Biochemist: The target is the ribonuclease E inhibitor RraB from Betaproteobacteria: MQDTWPSDADGDVFRRLASDDFDFSMSHSIDFNVDFDSWPPSPDLVTVLKNQYPKLRVFEPRDGYRGYIQFVVDAKLTYELVMFVQSEVSALVRSYGGICESWGVMNK

The starting binder is an antibody Fv: VH: QVQLQQPGAELVKPGASVKLSCKASGYTFTSHNIHWVKQRPGHGLEWIGEILPARGRTNYNEKIQKKATLTADKSSSTAFMQLSSLTSEDSAVYYCAREDKKGIMDVWGAGTTVTVSS VL: DILLTQSPAILSVSPGERVSFSCRASQSVSNSLHWYQQRTNGSPRLLIKYATTPASGIPSRFSGSGSGTDFTLSINSVESEDIANYYCQQDLYSTITFGSGTKLEIK

The two are predicted to dock like this:
């Protein structure tokens, strides 16, 4: 049962969540991060992402931290969802120097 | 009903610190950001920062030096802002506000009037 | 930081008139622009979210329009209870900013 996830970094996160009794049956706020080769991102890209993912904020660079865009998806946390969102958003942002390859669950 | 309760006034001396409270009721305290906003007479509204009580995660207005420290006590459903090294420029009304599920400040406290006087 | 410039600083109108409040952002904030009302000695009250959507319980005489950098709050028939300061606020960028405010006076 707990070995239904692929043996990769994202699957390892799911296995750790399962071992900590995470409730996969309920909806969670799942945050995804888009990183960029240079700052700031194109305003056109920000508009496109905001239209598709309305819960979005642009985090400006600050003391030692690079800037990034974070958006939130409210859904049940599944491996398929995480991989789909990261893949679709990375394809969208690649030409703007962006990549979506990290995510986290926002706690209640 | 959602409420944020703040003390009405604080009188403090220059150089001192004060810890302002914002007691939440009527919702799940840990799952909504709490924002803090300063309003000096004649200066409008100035955002200080936000905290997510579930994780203690904070985000501050970098234009304001490390004047404010945000904390939350989950057991009492209370958010706190400590203001340090007070000067007359810190005399203002300080509001707390709850962020709704969509990230918008929809419920505000009545504000605490801080007066810094020698 | 996103500068929000509100104009004019003071609006004086007669009851029943239509009034419009302007908010201009220093760069695009998409639709992440919200409007607040603050009566004398009161707390801010959310009026319009995402530029155009009235908040719960807001009278139908209030409306919002615009996107990007130019935003308008309108009251189509001003009532005496609308005497207040009005602020715009953006949250597209993580450093949240408010506009300078417009005071509405009724003659």
């Amino acid at each position: 049962m707990q070995d239904t996830w692929p043996s990769d970094a994202d699957g390892d996160v799911f296995r750790r969540l399962a071992s900590d009794d995470f409730d996969f049956s309920m909806s969670h706020s799942i945050d995804f991060n888009v990183d960029f080769d240079s700052w700031p991102p194109s305003p056109d890209l920000v508009t496109v992402l905001k239209n598709q993912y309305p819960k979005l904020r642009v985090f400006e660079p600050r003391d030692g931290y690079r800037g990034y865009i974070q958006f939130v998806v409210d859904a049940k946390l599944t491996y398929e969802l995480v991989m789909f969102v990261q893949s679709e958003v990375s394809a969208l942002v690649r030409s703007y120097g962006g990549i979506c390859e990290s995510w986290g669950v926002m706690n209640k | 009903q959602v409420q944020l309760q703040q003390p009405g006034a604080e009188l403090v001396k220059p150089g001192a610190s004060v810890k302002l409270s914002c007691k939440a009721s009527g919702y799940t305290f840990t799952s909504h950001n709490i924002h803090w906003v300063k309003q000096r007479p004649g200066h409008g509204l100035e955002w200080i920062g936000e905290i997510l009580p579930a994780r203690g995660r904070t985000n501050y207005n970098e234009k304001i030096q490390k004047k404010a420290t945000l904390t939350a006590d989950k057991s009492s459903s209370t958010a706190f802002m400590q203001l340090s090294s007070l000067t007359s420029e810190d005399s203002a009304v300080y509001y707390c506000a709850r962020e709704d599920k969509k990230g918008i400040m929809d419920v505000w406290g009545a504000g605490t009037t801080v007066t810094v006087s020698s | 930081d996103i500068l929000l410039t509100q104009s004019p600083a003071i609006l004086s109108v007669s009851p029943g008139e239509r009034v419009s409040f302007s908010c201009r952002a220093s760069q695009s904030v998409s639709n992440s622009l919200h409007w607040y009302q603050q009566r004398t000695n009161g707390s801010p009250r959310l009026l319009i979210k995402y530029a155009t959507t009235p908040a719960s319980g807001i009278p139908s005489r209030f409306s919002g329009s615009g996107s990007g950098t130019d935003f308008t709050l309108s009251i189509n028939s001003v009532e005496s209870e609308d005497i207040a300061n009005y602020y715009c606020q953006q949250d597209l960028y993580s450093t949240i900013t408010f506009g300078s405010g417009t005071k509405l006076e009724i003659k």

Structural biologist: All structures and binding changes here are computed predictions, not laboratory measurements.

Biochemist: Numbering each chain sequentially, the first step is heavy-chain A54G, in CDR-H2, where alanine grazes target K108. Is that bad news for binding?

Structural biologist: No, the prediction is neither good nor bad. Glycine makes no lasting contact, and the methyl group seems to contribute little. The starting design remains the running best.

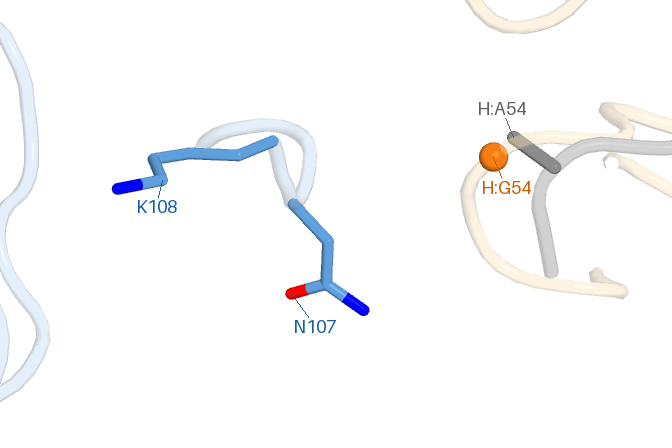
Heavy-chain A54G near target N107 and K108, with the old side chain gray, the new one orange and target residues blue. Dashes in these pictures mark polar contacts in a single prediction; some don't hold up in repeat predictions, and the text doesn't count them.

Biochemist: Light-chain N31, in CDR-L1, only brushes target K50. How does N31F look?

Structural biologist: Very promising: predicted binding improves greatly, making this the running best. The ring rests against target T47, K50 and N51, probably covering helix surface that asparagine leaves exposed. Hydrogen bonds rearrange too. Light-chain S30 gains one to target T47, the light-chain D91 backbone to target R57, and heavy-chain R57 to target Q70, while those to target K50, K55 and R62 disappear.

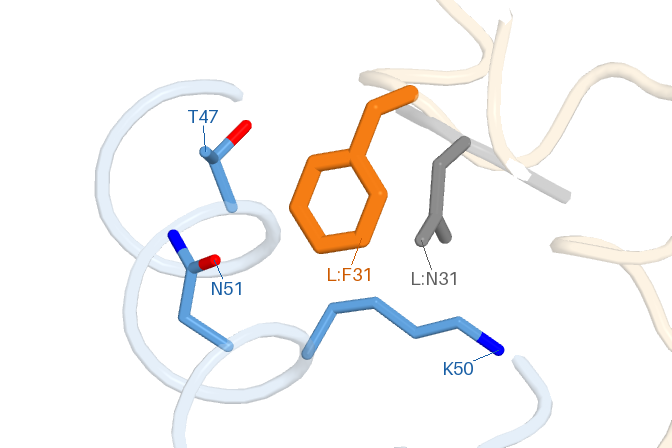
Light-chain N31F with target T47, K50 and N51.

Biochemist: Heavy-chain R57, in CDR-H2, has that bond to target Q70 and a salt bridge to target D31. What's the effect of R57Y?

Structural biologist: Negative, by prediction. Tyrosine finds no stable partner, and an uncharged ring cannot replace the salt bridge, which likely explains the loss. Arginine stays.

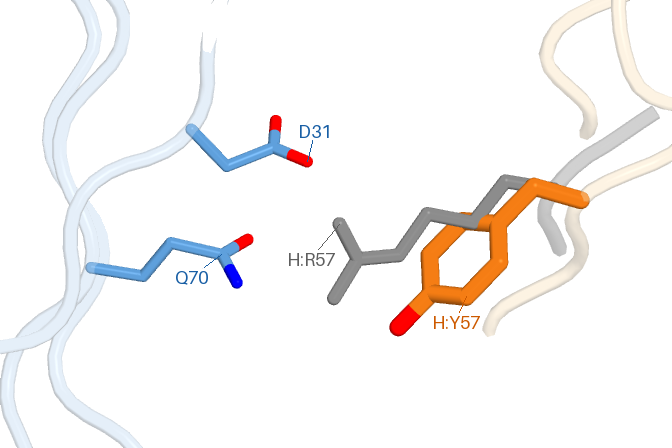
Heavy-chain R57Y with target D31 and Q70.

Biochemist: Next is heavy-chain R57K + light-chain F31N, changing that same arginine and the ring lying on the target helix. Gain, loss or neutral?

Structural biologist: A predicted loss, so neither is kept. Lysine preserves the links to target D31 and Q70, whereas asparagine again just skims target K50. The missing ring is the likelier cause, though this step doesn't separate the two.

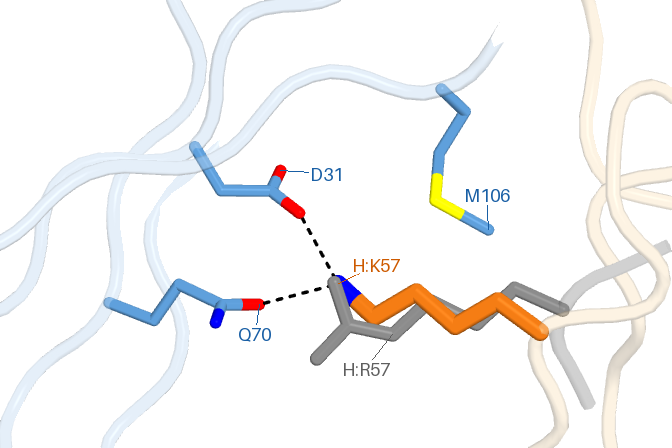
Heavy-chain R57K with target D31, Q70 and M106.

Biochemist: Light-chain Y50, in CDR-L2, lightly touches target K50 and P54. Light-chain L92, in CDR-L3, sits against target V46 and V58, with a backbone hydrogen bond to the latter. What do you predict for complex formation with Y50D + L92F?

Structural biologist: It is predicted to be strongly disfavoured, and the pair is dropped. No reliable binding arrangement emerges. Phenylalanine may crowd the valines, or aspartate may be a poor replacement for the tyrosine ring; I can't assign the blame.

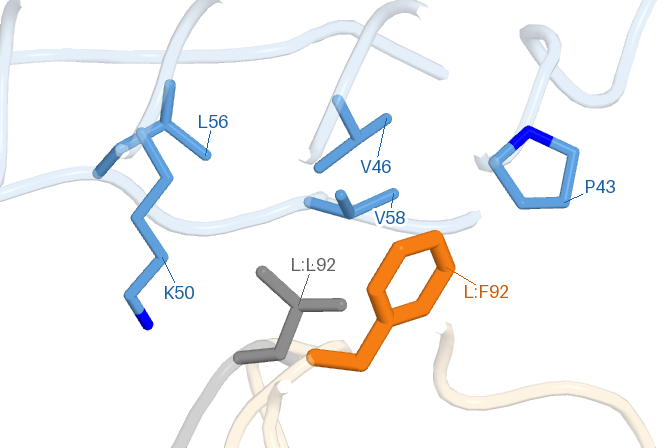
Light-chain L92F with target P43, V46, K50, L56 and V58.

Biochemist: Light-chain Y93 lies against target V58 and E60. What happens to binding with Y93T?

Structural biologist: It probably deteriorates sharply, so tyrosine stays. The model no longer places the antibody with confidence. Threonine is presumably too short to cover the end of this target strand.

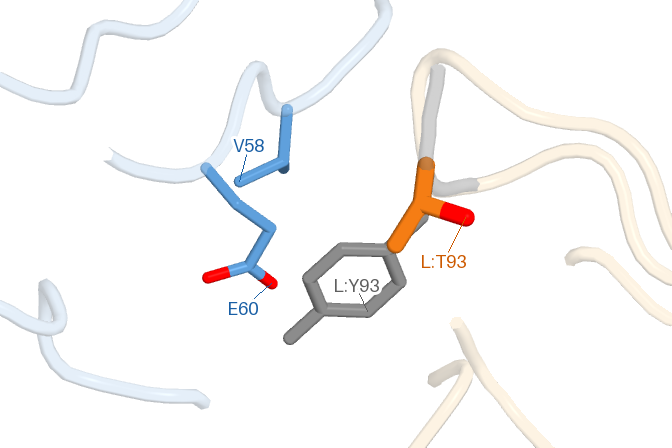
Light-chain Y93T with target V58 and E60.

Biochemist: Heavy-chain E99, in CDR-H3, makes only glancing contact with target R57. Is E99D bad news?

Structural biologist: Yes, very bad news for predicted binding, with no dependable pose, and glutamate is retained. The charge is the same, so reach may matter, but such a faint contact doesn't explain so large a loss.

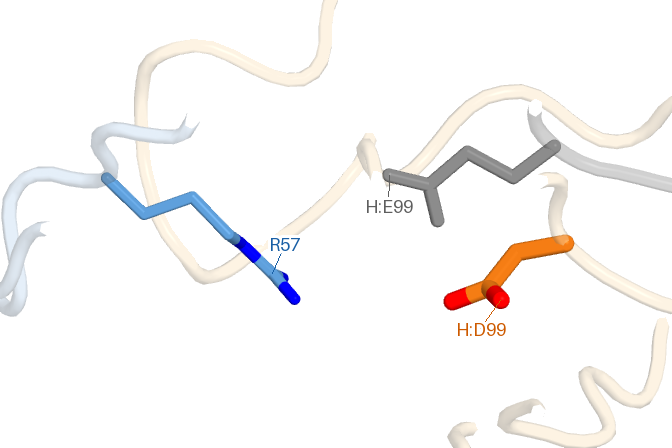
Heavy-chain E99D with target R57.

Biochemist: Back to light-chain L92, nestled against target V46 and V58. How does L92D alone look?

Structural biologist: Very poor; predicted binding falls steeply and the pose becomes uncertain. A carboxylate beside these valines would probably shed water without gaining a partner. Leucine stays.

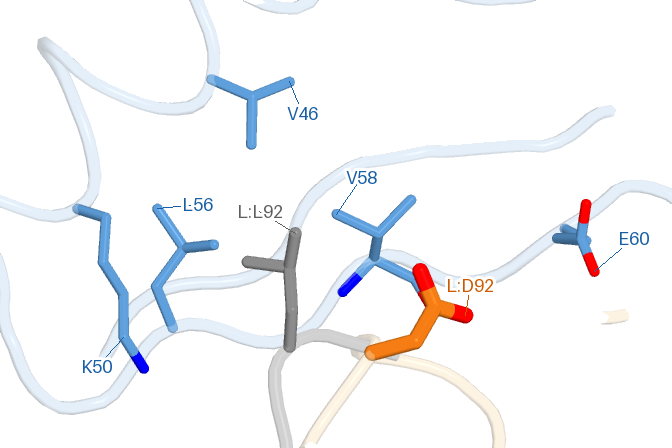
Light-chain L92D laid onto the earlier design's pose, with target V46, K50, L56, V58 and E60.

Biochemist: Heavy-chain G103, in CDR-H3, just reaches target K55. What's the effect of G103S?

Structural biologist: Negative, in the model, and it isn't adopted. Serine only brushes target P54 and K55. The loop may need glycine's flexibility or small size, though the contacts don't settle that.

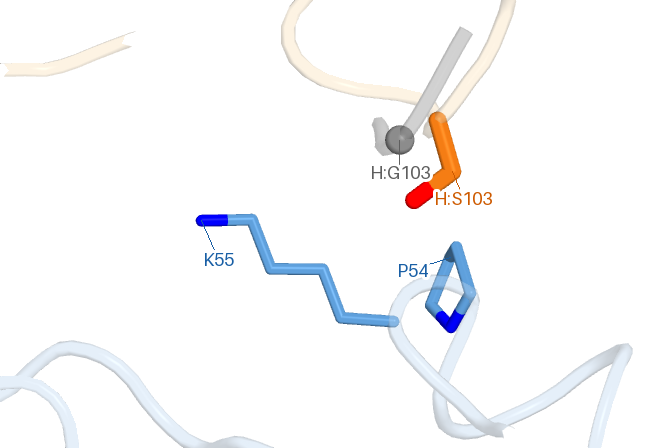
Heavy-chain G103S with target P54 and K55.

Biochemist: In CDR-H2, heavy-chain L52 has no regular target partner, while heavy-chain R55 forms a salt bridge with target D31 and leans on target M106. Is L52H + R55S a gain, a loss or neutral?

Structural biologist: A predicted gain, and the new running best. Histidine packs against target S29 and hydrogen-bonds to it. Serine gives up the salt bridge but still contacts target M106, and the light-chain S94 backbone gains a hydrogen bond to target R57. Heavy-chain R57 still pairs with target D31, perhaps making the other arginine dispensable. Neither substitution can take the credit alone.

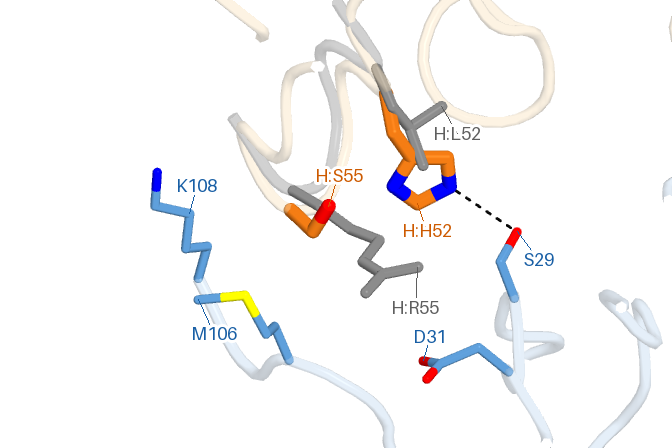
Heavy-chain L52H + R55S with target S29, D31, M106 and K108.

Biochemist: Heavy-chain I104, in CDR-H3, has no consistent contact with the target. What do you predict for I104V?

Structural biologist: Complex formation is predicted to be disfavoured, so isoleucine remains. Valine makes no steady contact either, leaving the result unexplained by the interface. Isoleucine might support the loop from within.

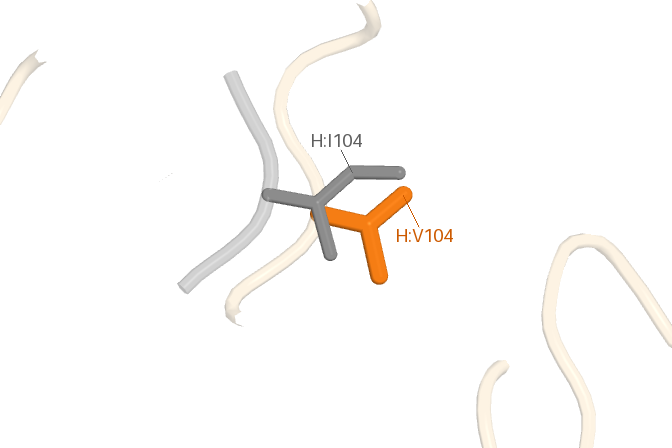
Heavy-chain I104V, with no target residue close enough to draw.

Biochemist: Light-chain D91, in CDR-L3, hydrogen-bonds to target R57 through its backbone. What happens with D91G?

Structural biologist: Binding probably deteriorates badly, and no trustworthy pose is found. Glycine could in principle make the same backbone bond, so I suspect aspartate holds the loop in shape or supplies useful charge near the arginine. We keep it.

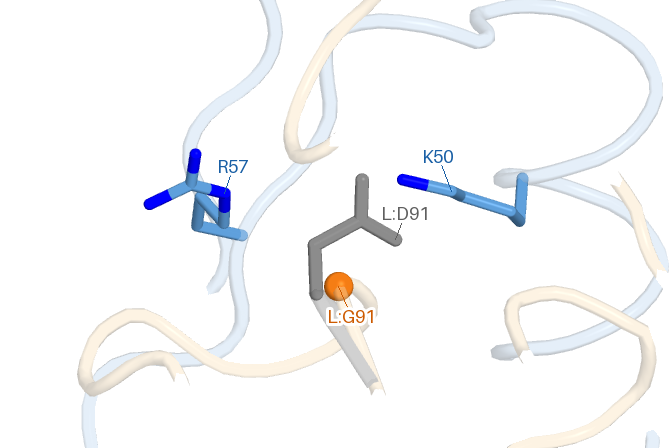
Light-chain D91G laid onto the earlier design's pose, with target K50 and R57.

Biochemist: Return to heavy-chain G103, at the edge of target K55. Is G103F bad news?

Structural biologist: Yes, a large predicted loss, so glycine stays. The ring packs against target K55, L56 and R57, and light-chain S94 against target R57. But heavy-chain H52 loses its bond to target S29, heavy-chain K102 leaves target P54, and light-chain D91 loses its bond to target R57. The bulk seems to displace established contacts. Together with the serine result, this suggests little tolerance for a side chain here.

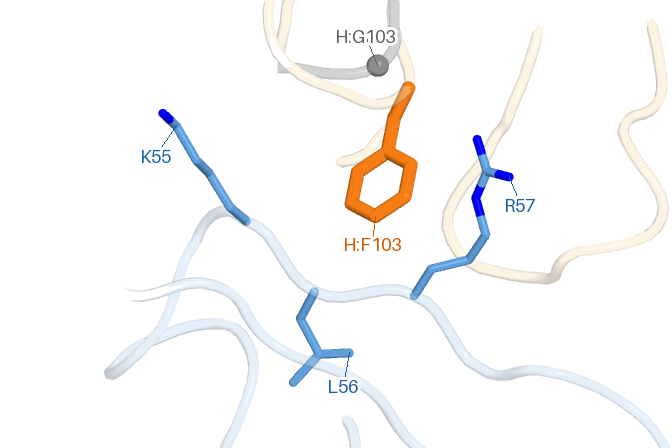
Heavy-chain G103F with target K55, L56 and R57, the old binder laid onto the new pose.

Biochemist: In CDR-H3, heavy-chain K101 grazes target K55 and heavy-chain K102 rests on target P54. How does K101D + K102R look?

Structural biologist: Very poor; predicted binding drops heavily and both lysines stay. Aspartate still only grazes target K55, while arginine forms a salt bridge with target D31, hydrogen-bonds to target Q70 and packs against target V72. Hydrogen bonds to target K50 and R62 return, but light-chain S30 and F31 let go of target T47, and heavy-chain H52 loses its bond to target S29. The pair apparently shifts the antibody, trading away more than it gains.

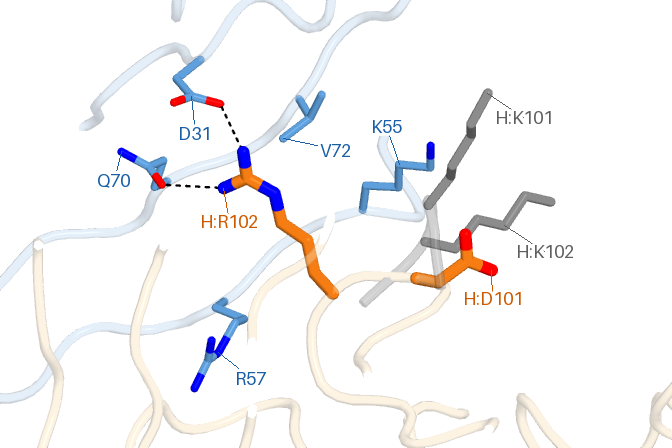
Heavy-chain K101D + K102R with target D31, K55, R57, Q70 and V72, the old binder laid onto the new pose.

Biochemist: In the running best, light-chain F31 lies against target T47. What's the effect of F31R?

Structural biologist: Strongly negative, as modelled. Arginine holds no lasting contact, and a new salt bridge from heavy-chain E99 to target K55 doesn't compensate. Since asparagine also does worse, this helix seems to prefer a nonpolar ring. Phenylalanine is retained.

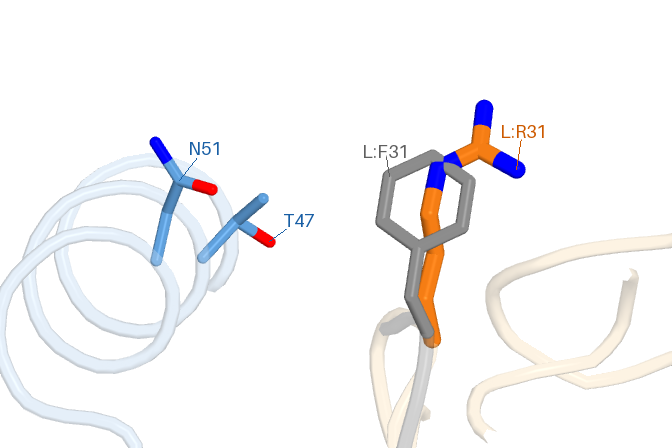
Light-chain F31R with target T47 and N51.

Biochemist: Heavy-chain E99 skims target K55 and R57, and heavy-chain K101 skims target K55. How would you label E99Q + K101D?

Structural biologist: Neutral in the prediction, leaving the running best unchanged. The same faint contacts persist. Glutamine keeps glutamate's length, which fits the idea that reach matters at heavy-chain position 99, although the new aspartate could be replacing the lost charge. It also hints that K102R drives the loss with K101D + K102R, without proving it.

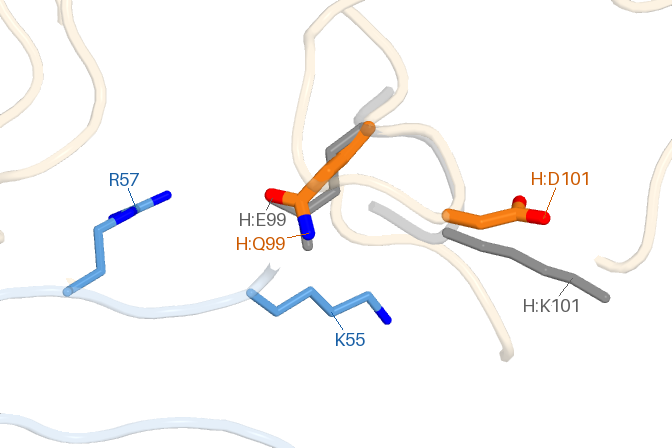
Heavy-chain E99Q + K101D with target K55 and R57.

Biochemist: Heavy-chain A54 brushes target K108, while heavy-chain R57 pairs with target D31 and packs against target M106. What do you predict for A54G + R57K?

Structural biologist: Complex formation is predicted to be about unaffected, and the pair isn't carried forward. Glycine still brushes target K108. Lysine keeps arginine's contacts and adds a hydrogen bond to target Q70. Either positive side chain seems to serve, which supports blaming the missing ring in heavy-chain R57K + light-chain F31N.

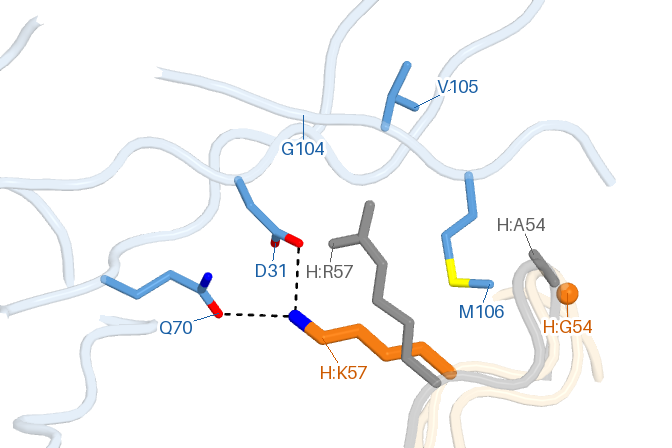
Heavy-chain A54G + R57K with target D31, Q70, G104, V105 and M106.

Biochemist: Which design is best overall?

Structural biologist: The one with light-chain N31F and heavy-chain L52H + R55S. It is predicted to bind far better than the start, with moderate confidence in the interface. Its sequence is: VH: QVQLQQPGAELVKPGASVKLSCKASGYTFTSHNIHWVKQRPGHGLEWIGEIHPASGRTNYNEKIQKKATLTADKSSSTAFMQLSSLTSEDSAVYYCAREDKKGIMDVWGAGTTVTVSS VL: DILLTQSPAILSVSPGERVSFSCRASQSVSFSLHWYQQRTNGSPRLLIKYATTPASGIPSRFSGSGSGTDFTLSINSVESEDIANYYCQQDLYSTITFGSGTKLEIK

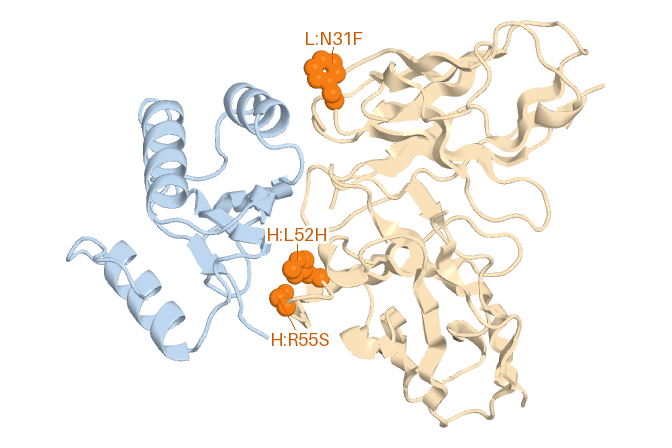
The final complex, with the target pale blue, the binder pale orange and side chains that differ from the start as orange spheres.

Biochemist: So what does this target want from a binder?

Structural biologist: The predictions favour CDR-L3 lying along the target strand from R57 to F59. That means nonpolar leucine at light-chain 92 against target V46 and V58, a tyrosine ring at light-chain 93, and backbone hydrogen bonds from light-chain D91, L92 and S94. On the helix, they favour phenylalanine at light-chain 31 against target T47.

On the heavy-chain side, they favour arginine or lysine at 57 facing target D31, and the H52 and S55 combination beside target S29 and M106. Heavy-chain E50 and E62 form salt bridges with target R57 and R62, though neither is varied here.

They disfavour polar or charged replacements at light-chain 31 and 92, shrinking light-chain D91 or Y93, and shortening heavy-chain E99 or I104. They also argue against enlarging heavy-chain G103, and against new CDR-H3 contacts that come at the expense of those already holding target S29, T47 and R57.